A phenylalanine on a loop of the target, a GyrI-like domain-containing protein from Succinivibrio, was the most distinctive residue of the site addressed by an 82-residue minibinder. All structures and binding outcomes described here were computed, and none was measured.

Target sequence: MKVKFENVPNMKLAGFQTRASFDNASKFLPEFWKNCFSANLEKLYSNGYKAKDAFEEFLIKSRVGSFGCSVSVNENEFDYLICGEVSNDKVPDNLSVADIPSGLYAKVTCTGAVPESITSALNWIFKEYLPGNPEIEFRNAPVLEYYPQGDCFDLAYQCELWIPVTKK

Starting binder sequence: MKYYSGPAIGLLLYIKDNYPGVELTEEEAEEFIEKAKREKPEKFHEVNSELLDAWIVHEDGSVVYYIQEKGSDRVKAVIVER

Computed backbone of the complex, before any changes:
Amino acid sequence: MKVKFENVPNMKLAGFQTRASFDNASKFLPEFWKNCFSANLEKLYSNGYKAKDAFEEFLIKSRVGSFGCSVSVNENEFDYLICGEVSNDKVPDNLSVADIPSGLYAKVTCTGAVPESITSALNWIFKEYLPGNPEIEFRNAPVLEYYPQGDCFDLAYQCELWIPVTKK
Amino acid sequence: MKYYSGPAIGLLLYIKDNYPGVELTEEEAEEFIEKAKREKPEKFHEVNSELLDAWIVHEDGSVVYYIQEKGSDRVKAVIVER
């Protein structure tokens, strides 16, 4: 696993939000992603597609779907966003917004097909890397998954896991 | 915190439900899958989850998906051009 530590400035993310529990996330979140593909994302990112209105323009410009964002609500639940980075554009009223505070991130490069590449990185960083690290710890802020454009089932595909951290 | 694989599994479910393909028996699918594993292991990927199992074979110019939802005795084969 390769880890890069980087201070990331404030980010504004916007997209489709749901509430999940840790008990059901492994079944619920795949269905949430499937429904987003069906309703919005598949057509918008097809070759040659042109936005039909300002809403679709926003989704494309912000690349909604390029981030997954997990925001802890309590010990059992979290809000999850299928989202993209917003510049200065007005966010449509029907999308949710997550304001990501600036801070230090451990950025883990996940090489290989999804889901194995990112699942392996999640297990490694939370179960091995962070508990054994004398200098850094998890910071209470949203956890980000970054999915660059490409074939996520390609064995050379690279995505990123952004873990908010702080010095001990 | 549970570690999730949502986009990949969600995309596989979407492909199974929305792309044309061929329904195979487990025996028929195994034959194609084992051949792909043997001939081009570096182009082959297996996904296992609570919702489905899938076998993905990267060809020149296309990707072949073999997708089996848990509890089904059928495997759907879908070819996607790229």

That phenylalanine, F153, met A8, L11 and L12 of the binder's first helix and I56, H58 and Y65 of its sheet. The same helix lay against target P30, W33, K34 and F37, while the binder's N-terminal loop reached target L122. Each mutant was compared with the baseline, the best design up to that point, beginning with this one.

The mutant K2E+Y3V was predicted to be affinity-enhancing. In the N-terminal loop, K2 had grazed target F22 and S26, and glutamate grazed only F22. Y3 had rested on target L122, which the smaller valine hardly reached. Binder G6 gained a backbone hydrogen bond to target W33, so the loop may have settled differently, but neither substitution could be credited alone. Both were carried forward.

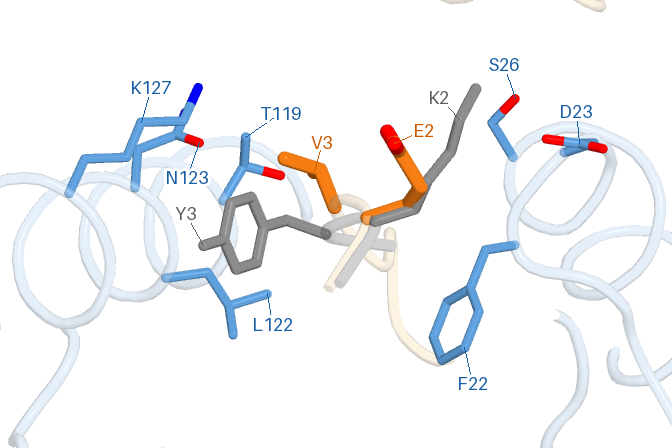
K2E+Y3V near target F22, S26 and L122, with old side chains in gray, new ones in orange and target residues in blue. Each close-up shows one of several predicted models, with close polar atoms joined by dashes; only those that persist from model to model count as bonds in the text.

Judged against the new baseline, the modelled hold of Y4I on the target was looser. The loop tyrosine had leaned on target L122, and isoleucine touched both L122 and I118. Binder Y19 gained a hydrogen bond to target E42, while the one from G6 was lost. Added aliphatic contact evidently did not make up for removing the aromatic side chain.

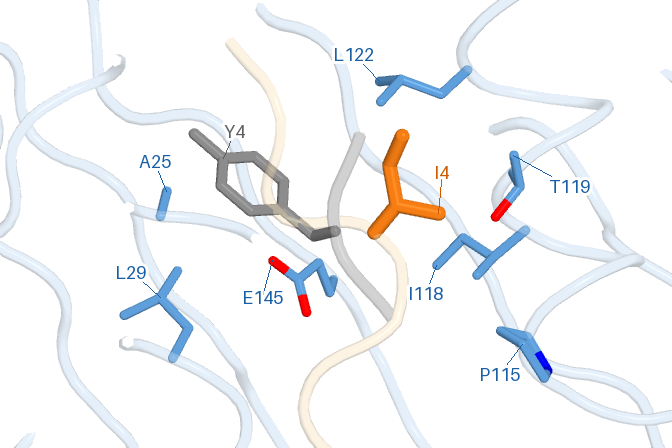
Y4I beside target I118 and L122.

G10D+Y65N was predicted to bind far less strongly than the baseline, and no reliable pose emerged. G10, in the first helix, had lightly touched target P30, W33, K34 and F37, while Y65, in the fourth strand, had lain against target F153. Aspartate may have crowded a close helical contact, and asparagine offered no ring for F153, but the two effects could not be separated.

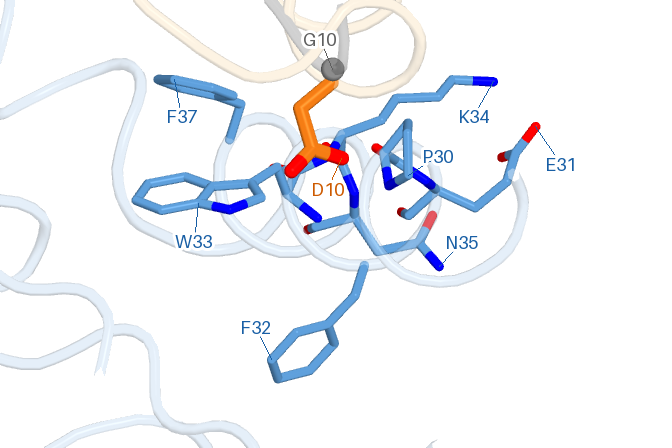
G10D, laid onto the earlier design's pose, near target P30, W33, K34 and F37.

I9Q made for a much worse binder in the calculations. Both isoleucine and glutamine at this helix position contacted target P30. Binder H58 traded its hydrogen bond with target D151 for one with the F153 backbone, and the G6 bond disappeared. A flexible polar amide was probably a poorer partner for the proline ring than a branched hydrocarbon.

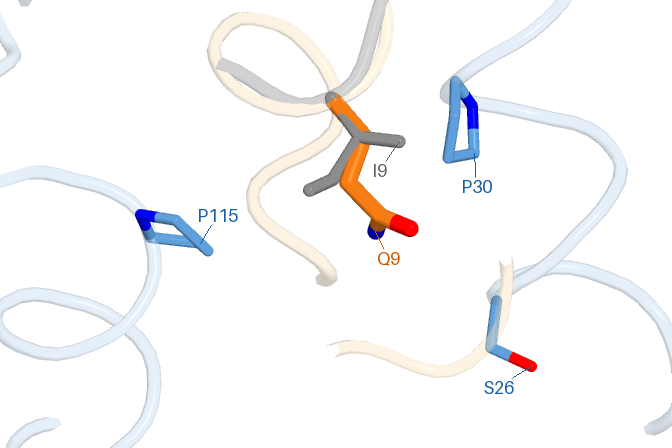
I9Q beside target P30.

L51S, placed in the baseline, appeared strongly unfavorable to predicted binding. The loop leucine had covered target K27 and P30, whereas serine only brushed K27. The G6 and H58 bonds changed as in I9Q, and binder H45 left target L155. Serine was presumably too short and polar to cover the proline and the lysine's aliphatic stem.

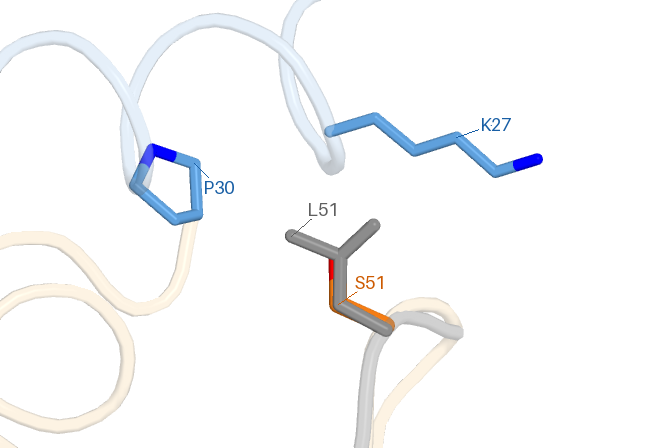
L51S beside target K27 and P30.

Owing to H45I, the modelled complex weakened. In the second strand, histidine had contacted target A113 and L155 and hydrogen-bonded to E116. Isoleucine kept the nonpolar contacts but could not bond to the carboxylate, a likely cost, and the G6 bond was again absent.

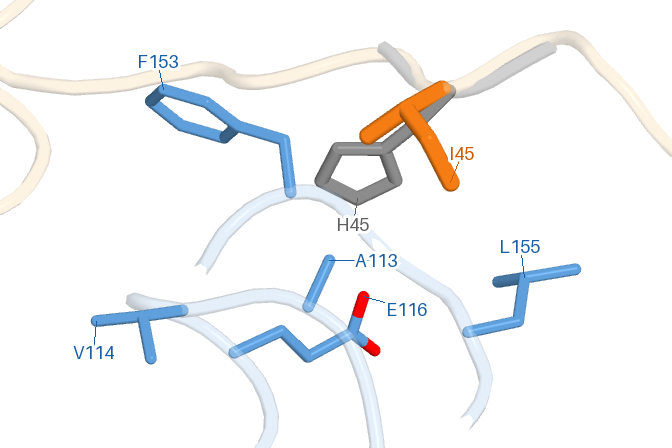
H45I among target A113, E116 and L155.

P7R was classed by the calculations as affinity-enhancing. Near the start of the first helix, arginine met the same target aromatics as proline had: W33, F37 and Y147. Its long chain and guanidinium group suit aromatic faces, and removing proline may also have freed the adjoining loop, since binder Y4 gained target A25 and P30, and S5 gained I118. The gain came despite losing the G6 bond, the bond from binder Y14 to target E42, and the H45 contact with L155, so none seemed indispensable. R7 joined the baseline.

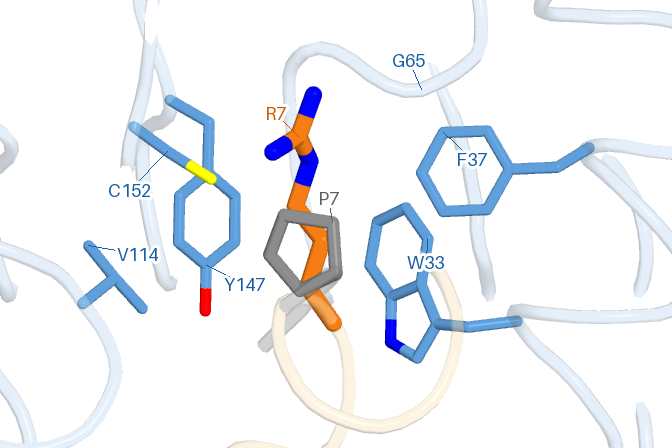
P7R among target W33, F37 and Y147.

Relative to that baseline, the predicted grip of G6I+L12Y was far looser. G6 had just skirted target L29, P30 and W33, and isoleucine pressed against all three and Y80. Further along the helix, L12 had rested on target F153, whereas tyrosine hydrogen-bonded to the V114 backbone. The binder shifted, and its Y4 left target A25 and L29. Either larger side chain could have displaced the helix.

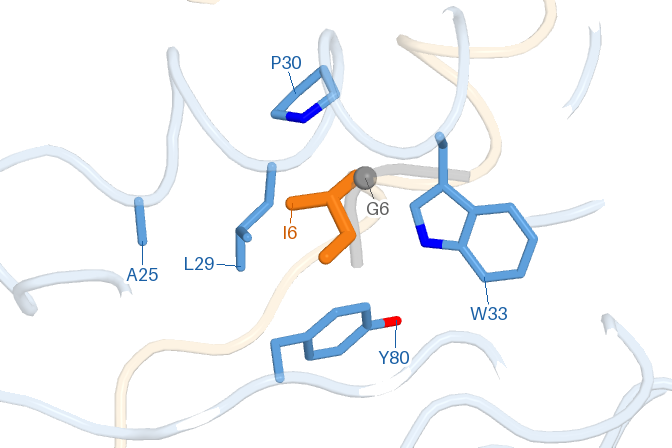
G6I against target L29, P30, W33 and Y80.

G10Q+E50D was expected to bind much more weakly than the baseline, and it yielded no dependable pose. Glutamine placed a side chain where glycine had closely faced the target helix. Aspartate shortened a loop glutamate that had hydrogen-bonded to target S26 and lain against K27. Crowding at position 10 was a cause this mutant might share with G10D+Y65N, though the shorter acid may have contributed.

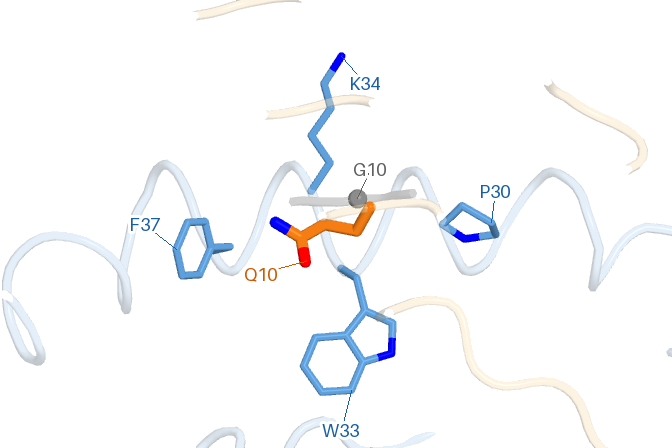
G10Q facing target P30, W33, K34 and F37.

Y65W made for a worse predicted binder. Tyrosine had sat against target F153, but tryptophan scarcely touched it, and binder H58 lost its bond to target D151. New contacts from binder Y19 to target E42 and from H45 to L155 did not compensate. The larger ring apparently fitted less well around F153.

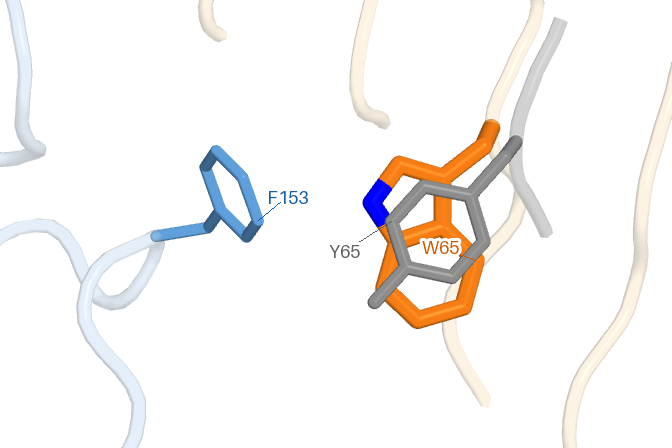
Y65W beside target F153.

In the baseline, I9M seemed unfavorable to computed binding. Methionine kept isoleucine's contact with target P30 and also reached P115. However, the N-terminal loop rearranged: binder V3 left target L122 and V143, and Y4 moved from A25 to L122 and E145. Together with I9Q, this suggested that position 9 needed isoleucine's compact, branched shape as well as its hydrophobicity.

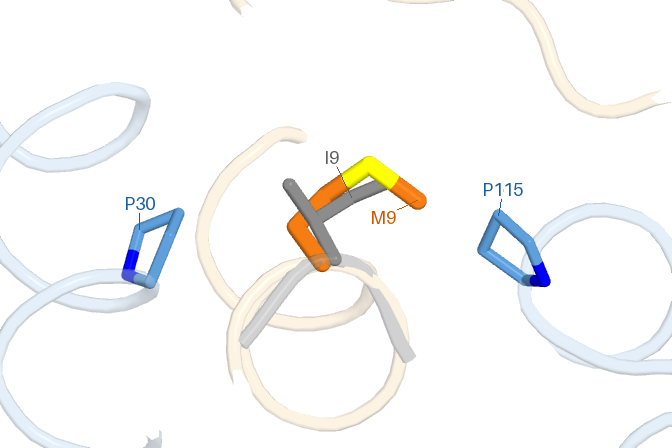
I9M with target P30 and P115.

With Y4T+G10W, the predicted complex weakened greatly. Y4 had spread over target A25, S26, L29 and P30, whereas threonine only grazed T119 and L122. Tryptophan contacted the four target residues that G10 had faced, but the binder shifted, pulling its R7 from target F37 and A8 from V114. The indole probably acted as a wedge, although the lost tyrosine could also explain the decline.

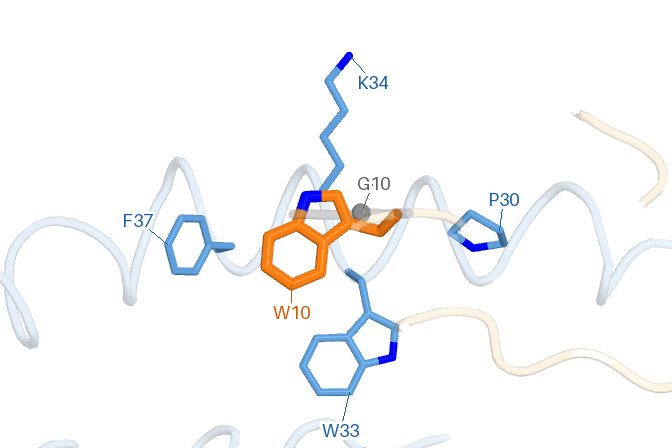
G10W against target P30, W33, K34 and F37.

L51E+I56L was predicted to be strongly affinity-lowering. Glutamate retained leucine's contact with target K27 and hydrogen-bonded to its backbone, but no longer covered P30. In the third strand, leucine met target F153 much as I56 had, while binder H58 lost its bond to D151. The resemblance to L51S pointed to the uncovered proline, without clearing I56L.

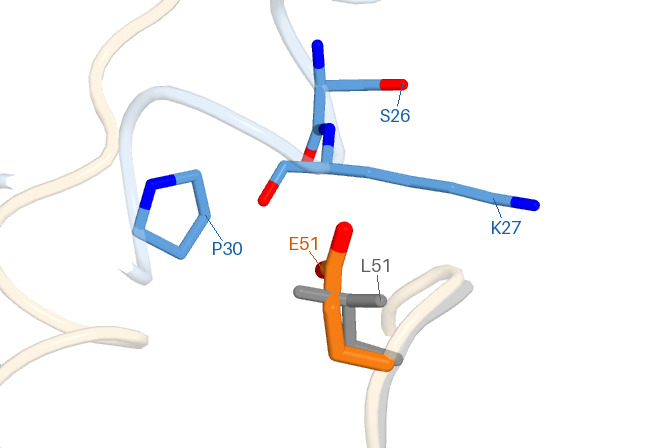
L51E near target S26, K27 and P30.

Judged against the baseline, the modelled hold of V3Y+G6A was neither appreciably firmer nor looser. Valine had contacted target L122 and V143, while the restored tyrosine met L122 and F126 and made a backbone hydrogen bond to N123. Alanine rested on target L29 and P30, which glycine had only skirted. A methyl group thus seemed tolerable at position 6, unless the two effects cancelled. The baseline was retained.

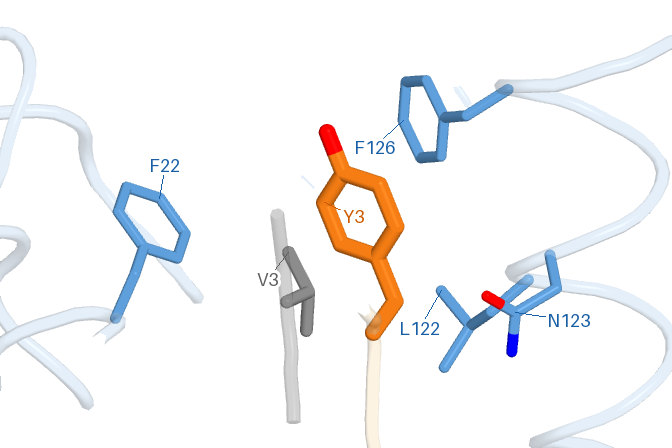
V3Y near target L122, N123 and F126, with the old binder laid onto the new pose.

G10Q+L11Y was computed to bind far less strongly, with no credible pose. L11 had bridged target F37 and F153 from the first helix, a space where tyrosine may have been too large. Yet every mutant replacing G10 had fared very poorly whatever its partner substitution, which implicated the loss of glycine without isolating it.

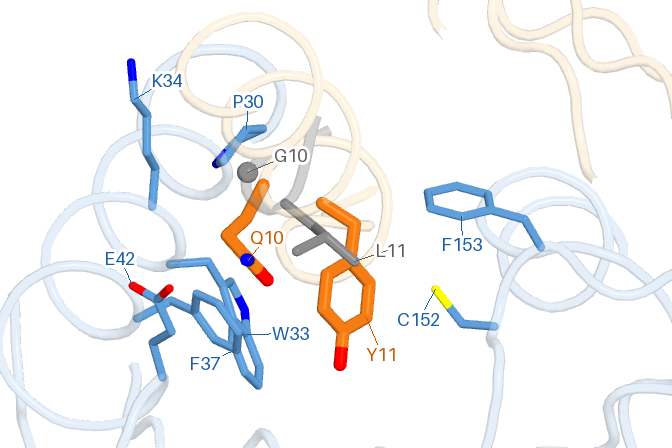
G10Q+L11Y near target W33, K34, F37 and F153.

Y4F+Y14R made for a poorer binder by prediction. Phenylalanine kept target S26 and P30 but lost tyrosine's contacts with A25 and L29. In the helix, Y14 had lain on target F37, S38 and E42. Arginine hydrogen-bonded to S38 and formed a salt bridge with E42, but left F37. The new polar bonds apparently did not repay the lost packing, though which substitution cost more was unresolved.

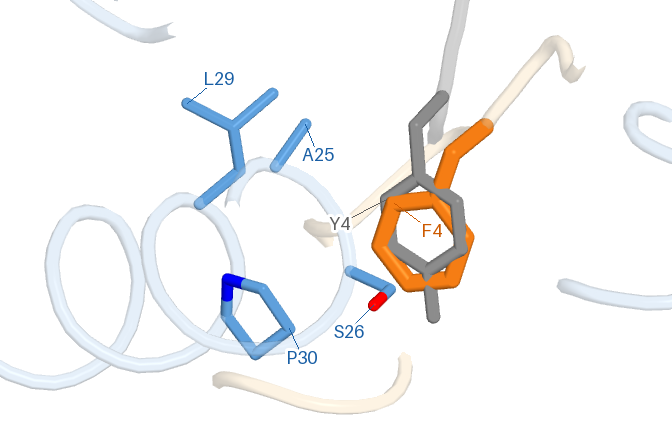
Y4F beside target A25, S26, L29 and P30.

Y19K+N48D appeared favorable to predicted binding. In the loop after the first helix, tyrosine had only brushed target E42, and lysine formed a salt bridge with it. Position 48, in the second strand, remained marginally in touch with target E116 as either asparagine or aspartate. The salt bridge, gained with the Y14 ring still in place, was the likelier cause, though untested alone. Both substitutions entered the baseline.

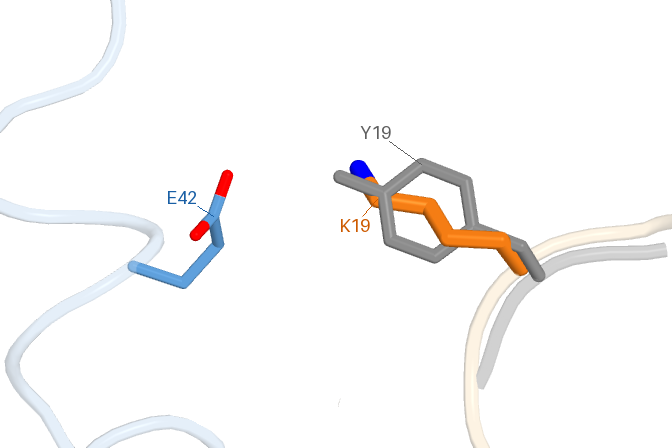
Y19K beside target E42.

Owing to L12F+K19E, the modelled complex weakened sharply. Glutamate lost the lysine's salt bridge and made no stable target contact, as expected for like charges near E42. Phenylalanine met target F153 as L12 had, but binder H58 lost its packing there, and Y4 left target P30. Charge reversal and crowding around F153 may both have contributed.

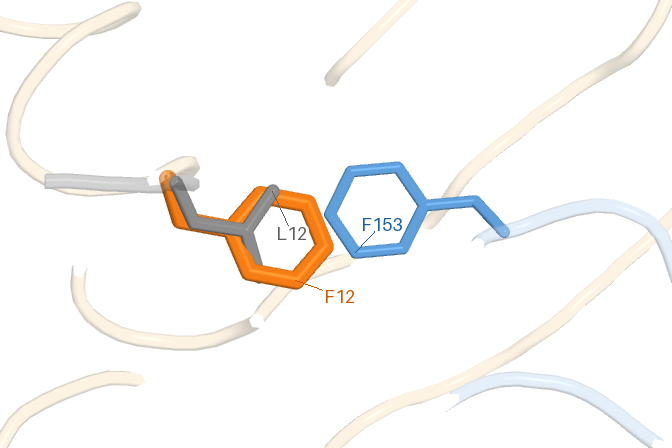
L12F beside target F153.

The best design overall therefore carried K2E+Y3V+P7R+Y19K+N48D. It was predicted to bind far better than the starting design, with a confidently modelled interface.

Final binder sequence: MEVYSGRAIGLLLYIKDNKPGVELTEEEAEEFIEKAKREKPEKFHEVDSELLDAWIVHEDGSVVYYIQEKGSDRVKAVIVER

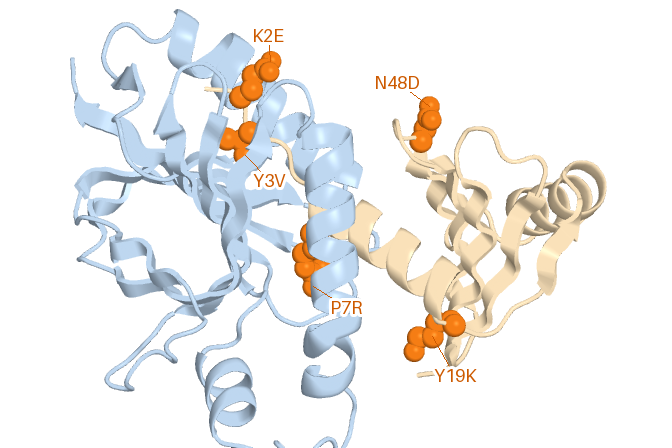
The final complex, with the target in pale blue, the binder in pale orange and side chains that differ from the start as orange spheres.

For this target, the predictions favored a closely fitting helix with glycine at binder position 10, glycine or possibly alanine at 6, and arginine at 7 against target W33, F37 and Y147. Target P30 was best covered by binder I9 and L51, with tyrosine at 4 alongside. Target F153 was best enclosed by the original A8, L11, L12, I56, H58 and Y65, and no mutant enlarging one of these improved. At the rim, the favored design paired binder K19 with target E42, H45 with E116, E50 with S26 and D17 with K34, while keeping Y14 on F37. The predictions argued against bulk at positions 6 and 10, polar or unbranched replacements over P30, an acid at 19, and trading established packing for extra polar bonds, although several of these inferences rested on paired substitutions.